# Editing a nanobody against RecX

The target is regulatory protein RecX from Chloroflexota: MRKLTDDATPQHCLNVAYHYLTYRARSEVELRQYLHKRGFGDEVVGEIITRLKEQGLIDDVAFAQFWRDSRLSSKPRSKRLISQELKEKKVAEDTIKQVTNDIDDEESAYKLACCRVHMLAHLDYPDFQRRLSNYLAYRGFSYDVIRQTVSRLWKEKQSRT

The starting nanobody, numbered sequentially like the target: QVKLQESGGGLVQPGGSLRLSCASSVPITSFNSVGWYRQAPGKQRELVAGIIGRGRIIYADSVKGRFTISRDDAKNTVFLQMNSLTTEDTAVYYCNAKRWPGFRSQEYWGQGTQVTVSS

Structure prediction before any mutation:
């Protein structure tokens, strides 16, 4: 397999970055890490990042919105977990607060729990509570949200019979 | 099923112009990015121009100032206006579109249209 360092020119780095950006929004840190992984050195990467910022192609607000929406789809994560992930991507605290402020953890936990409840329908309450609680905790939901969600779904299960 | 169909390629003299069109069987607004790639004989396919997200436009340096990408959402069509063509622009030009629902990326290509710049 050919080494990327054989094509380490700034133009090649820019073309690689452009292609990577066509797949989805990226944070500045994510793009730096990718370009380093592809074998580009610090000086070339720094030059390209500066240029992409000037072009508006690196936009951590747009990235944070993309990340939030992705983490809230089919298997929602909690506000706290999403905020932590954005912090790890070096998104500014004010931007994190702005993009996560409207997340409704109660609704997210309910949506997530509904994906699992069919597999737990045969359990008595203690086992139902324990398994569903662990599933929600793994996704970063708080104790209070978990308790409310488990109680709600147990009540709904009993009403259905 | 998503289908992309290019048109507008052909033979043109150096310094001439061509306008490529890419018709989509689904609304262009359903994609997160649309764009044009090209592949010359013996070379790797390269990005020529793209529209990402809410209208951020990129161009390869080799075409900047000469090519203009645009889209018409009402006609479900992406365009590439190519001016001041040189023999180095000779390639098969491909329309590309991507969706990224969550972290899964779905990618679609047209069949390509030949552009030949020759005297």

All structures and binding outcomes here are computational estimates, and none has been measured.

1. Q: What follows from I to V at position 52, in the binder's CDR2? A: Predicted affinity decreases. I52 rests against target L21 and T22, and the variant cannot be placed reliably on the target. Valine, one carbon smaller, may fill that space too poorly.

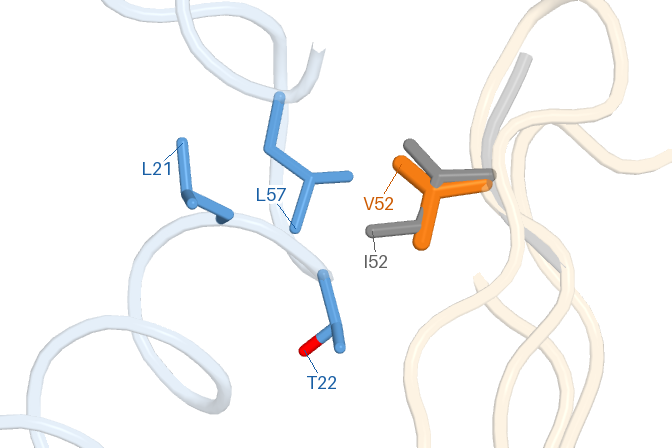
I to V at position 52, overlaid on the earlier pose near target L21, T22 and L57, with the old side chain gray, the new one orange and target residues blue. Dashes in these pictures mark polar contacts in a single prediction; only those that persist from model to model count as bonds in the text.

2. Q: How does the binder fare with R to I at position 56 and I to V at 58 in CDR2, plus F to W at 103 in CDR3? A: It is predicted to bind worse. Binder R56 hydrogen-bonds to the target's G56 backbone, I58 touches target Y18 and L57, and F103 lies against target R24, F66, W67, S70 and R71. No trustworthy pose emerges, and any of the edits could be responsible.

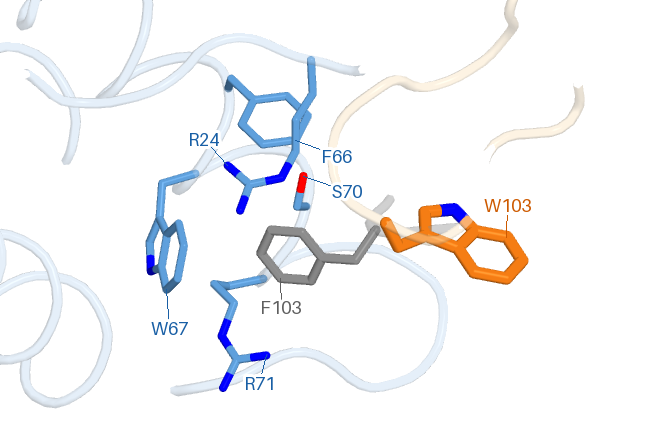
F to W at position 103, overlaid on the earlier pose near target R24, F66, W67, S70 and R71.

3. Q: What about W to Y at position 100, in CDR3? A: Predicted affinity increases, making this the best design so far. Tyrosine keeps tryptophan's contacts with target R24 and F66 but loses Y23, while binder I52 gains target L57. The smaller ring may let the binder settle better, though the contacts alone do not establish why.

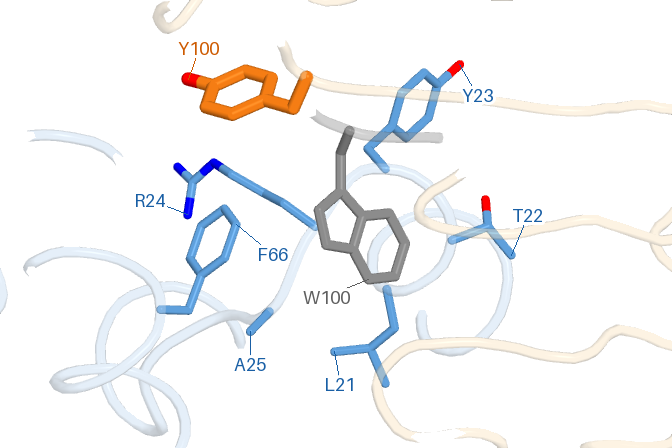
W to Y at position 100, near target Y23, R24 and F66.

4. Q: With Y100 in place, what comes of Y to I at position 59 in CDR2 and K to F at 98 in CDR3? A: The variant is expected to be a much weaker binder. Binder Y59 only grazes target Y18, whereas K98 hydrogen-bonds to target T22 and lies against T22 and Y23. A rigid ring may fit badly there, but the pose is uncertain and neither edit is isolated.

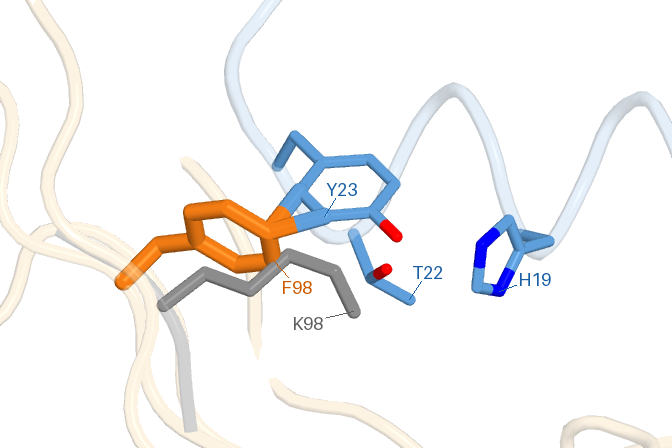
K to F at position 98, near target H19, T22 and Y23.

5. Q: What is the effect of I to Y at position 58 with F to L at 103? A: Predicted affinity decreases sharply, and no reliable pose is found. Tyrosine adds bulk where binder I58 meets target Y18 and L57, while leucine removes the ring lying against target W67, S70 and R71. Either could disturb the fit.

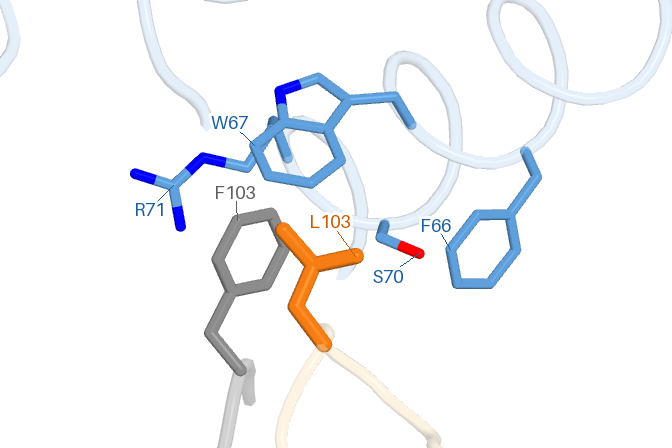
F to L at position 103, near target F66, W67, S70 and R71.

6. Q: How do K to R at position 98 and F to G at 103 affect the complex? A: They are predicted to destabilize it greatly, leaving the binder's placement unclear. Arginine keeps lysine's charge but brings a broader tip to target T22 and Y23. Glycine removes the side chain facing target W67 and R71 and may loosen CDR3. Their effects cannot be separated.

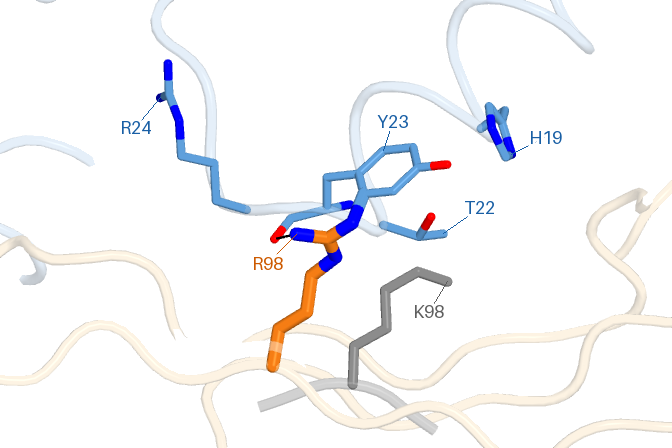
K to R at position 98, near target H19, T22, Y23 and R24.

7. Q: What happens with R to Y at position 54, R to I at 56 and, in CDR3, E to D at 107? A: The variant is predicted to bind far more weakly. The original side chains hydrogen-bond to target Q65, the G56 backbone and Y23, respectively. Altering all three may cost too much polar anchoring, but there is no dependable pose to check.

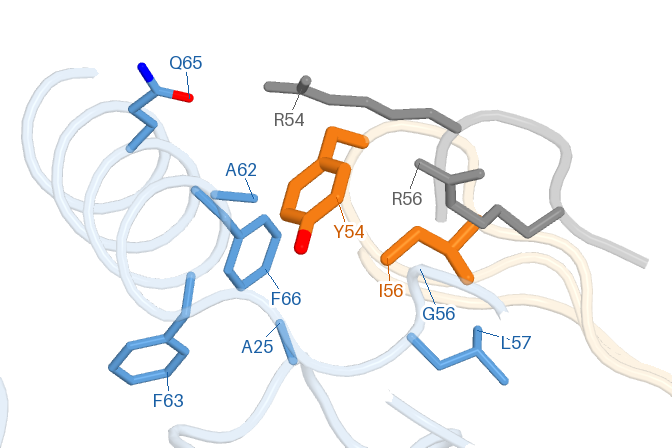
R to I at position 56 and R to Y at 54, near target G56, L57, A62 and Q65.

8. Q: What results from I to L at position 52 with G to D at 102, in CDR3? A: The variant is predicted to bind more tightly and becomes the best design so far. Binder L52 keeps target T22 and trades L57 for L21. D102 brushes target S74, where glycine made no lasting contact. Binder R54 gains target A62, while R56 loses packing with target G56 and Y100 with F66. Leucine's shape may help, as may an acid near the target's basic loop.

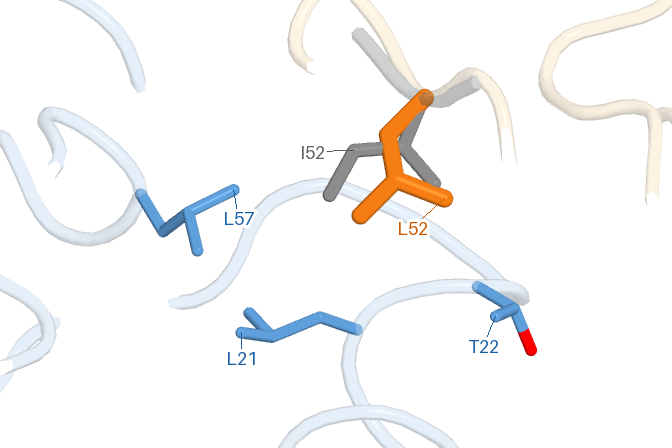
I to L at position 52, near target L21, T22 and L57.

9. Q: With L52 and D102 carried forward, what do K to R at position 98, S to V at 105 and E to D at 107 do in CDR3? A: Predicted affinity decreases steeply, with no convincing pose. Binder S105 and E107 only skim target Y23, so disturbing K98's hydrogen bond and packing at target T22 is a plausible cause. However, R98 and D107 have each appeared in another unfavorable combination, and neither is tested alone.

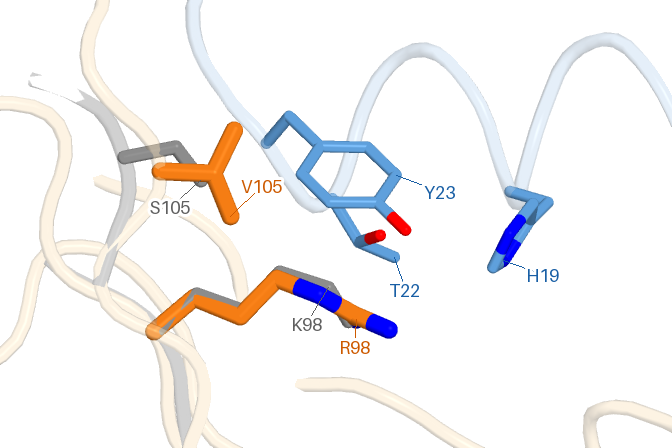
K to R at position 98 and S to V at 105, overlaid on the earlier pose near target H19, T22 and Y23.

10. Q: What about K to I at position 98 with Y to S at 100? A: Predicted affinity is essentially unchanged, and the edits are not kept. Binder I98 retains packing with target T22 and Y23 without lysine's hydrogen bond. S100 exchanges contact with target R24 for a hydrogen bond to the Y23 backbone. Binder D102 gains a salt bridge to target R71, F103 reaches F66, and E107 hydrogen-bonds to Y23, perhaps offsetting the losses.

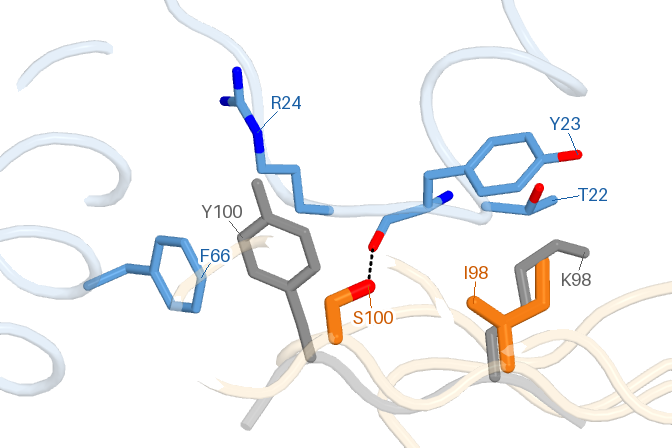
K to I at position 98 and Y to S at 100, near target T22, Y23, R24 and F66.

11. Q: How does R to L at position 56 fare alone? A: The variant is expected to bind about as well and is set aside. Leucine lies against target L57 as arginine did, suggesting that the charge is dispensable here. In the framework, binder D61 loses its salt bridge to target R51, but K64 also escapes that residue's like charge.

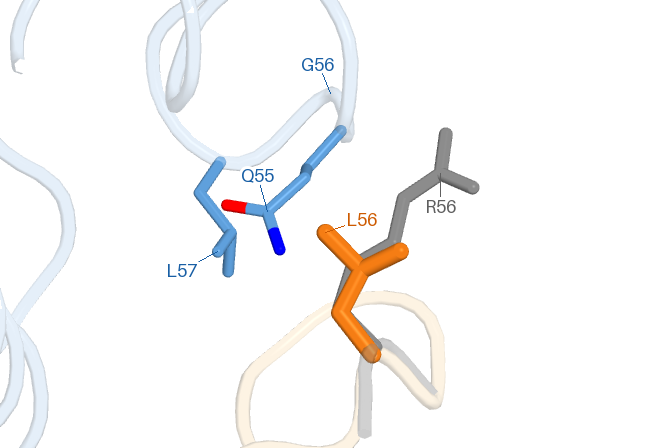
R to L at position 56, near target Q55, G56 and L57.

12. Q: What if R to L at position 56 is joined by P to R at 101 and F to D at 103, both in CDR3? A: The edits are predicted to stabilize the complex, and all three enter the best design so far. Binder D103 replaces phenylalanine's packing with a salt bridge to target R71. L56 stays on target L57, Y100 regains F66, and E107 hydrogen-bonds to Y23. Since L56 alone is neutral, the new charge pair is a likely contributor. R101 makes no lasting contact, but losing proline could reshape the loop.

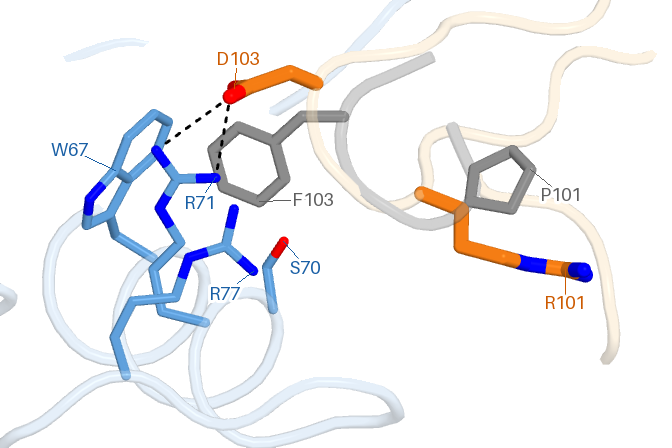
F to D at position 103 and P to R at 101, near target W67, S70, R71 and R77.

13. Q: What follows from I to L at position 28 in CDR1, with R to E at 104 and S to T at 105 in CDR3? A: Predicted binding holds level, so the edits are dropped. Binder positions 28 and 104 have no persistent target contact before or after, which may explain why even a charge reversal is tolerated. T105 touches target Y23 as serine did, while E107 loses its hydrogen bond there.

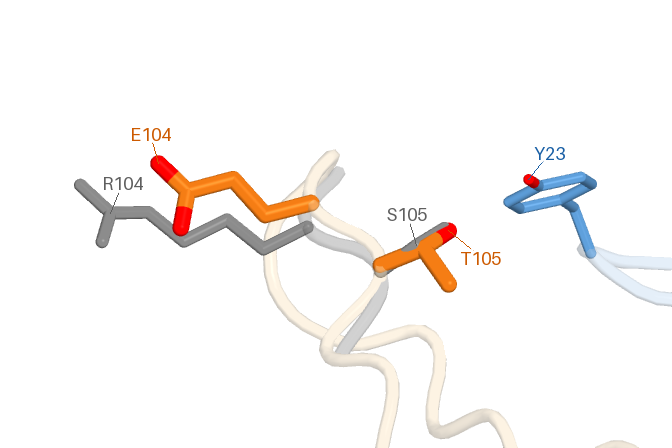
S to T at position 105 and R to E at 104, with target Y23.

14. Q: And T to S at position 29, in CDR1, with S to T at 105? A: The variant is predicted to bind much as before and is not retained. Neither residue at binder position 29 engages the target steadily, and T105 preserves the contact with target Y23.

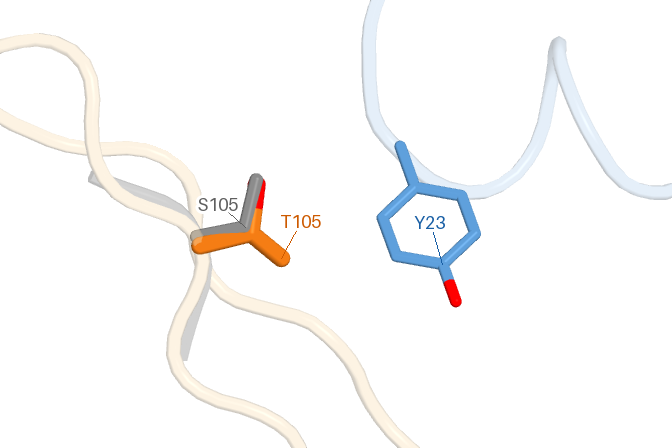
S to T at position 105, beside target Y23.

15. Q: What does S to T at position 105 do by itself? A: Predicted affinity stays about the same, so serine remains. Both small side chains touch target Y23, and the added methyl seems to offer little. Binder E107 again loses its hydrogen bond to Y23, suggesting that this bond is not critical.

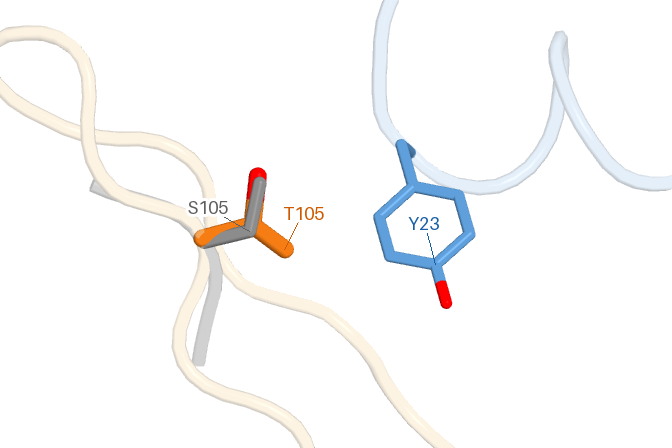
S to T at position 105, with target Y23.

16. Q: What comes of S to F at position 33 in CDR1, I to F at 58 and D to L at 102? A: The variant is expected to be a weaker binder. Binder F33 still touches target T22 but loses serine's hydrogen bond to its backbone. F58 keeps target Y18 and L57. L102 gives up aspartate's salt bridge to target R77 and merely brushes S74. Binder L52 loses target L21 and T22, and R54 loses its hydrogen bond to the G56 backbone, although the binder's L47 backbone gains one to target N15. The two new rings may be pushing CDR2 out of place.

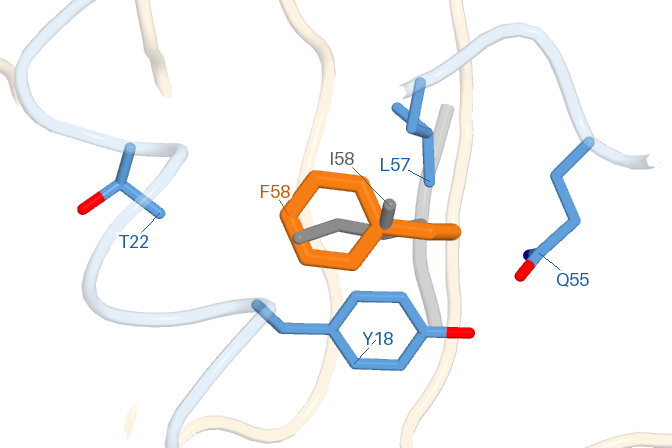
I to F at position 58, near target Y18, T22, Q55 and L57.

17. Q: What is the effect of S to R at position 30, in CDR1? A: Predicted affinity is about equal, and the edit is not kept. Neither side chain contacts the target consistently. Binder D102 loses its salt bridge to target R77 without evident cost, so that pair alone may contribute little.

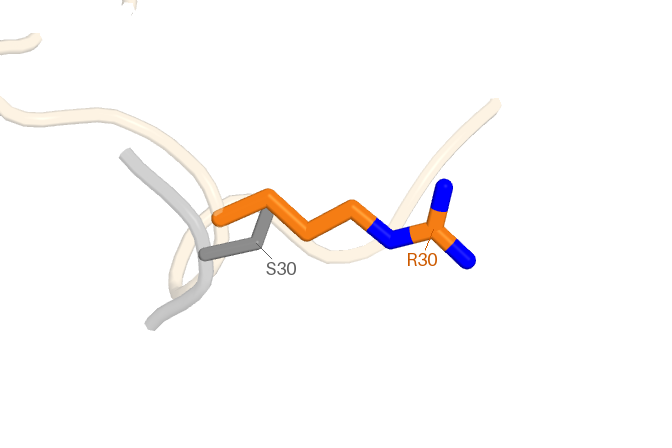
S to R at position 30, with no target residue close enough to be drawn.

The best design overall is variant 12, predicted to bind far better than the starting nanobody: QVKLQESGGGLVQPGGSLRLSCASSVPITSFNSVGWYRQAPGKQRELVAGILGRGLIIYADSVKGRFTISRDDAKNTVFLQMNSLTTEDTAVYYCNAKRYRDDRSQEYWGQGTQVTVSS

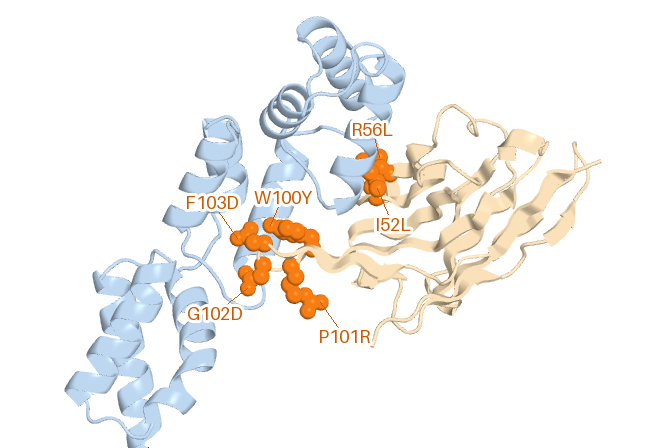
The final complex, with the target pale blue, the binder pale orange and side chains that differ from the start as orange spheres.

The predictions favor aliphatic side chains at binder positions 52, 56 and 58, covering target Y18, L21, T22 and L57. Leucine suits position 52, where valine appears too small. Around them, binder S33 and K98 hydrogen-bond to target T22, and R54 to the G56 backbone. The framework adds Y37 on target H19, L47 on Y18 and D61 on R51, none of them tested by edits.

In CDR3, the predictions favor tyrosine over tryptophan at position 100, against target R24 and F66, and acids at 102 and 103, facing target R77 and R71, though each acid arrived with other edits. Serine or threonine serves at 105, beside target Y23, and binder positions 28 to 30 and 104 tolerate the changes tried.

The predictions argue against rings at binder positions 33 and 58, arginine or phenylalanine at 98, isoleucine at 56, aspartate at 107, and tryptophan, leucine or glycine at 103. These appear only in combinations, so each is a caution rather than a rule.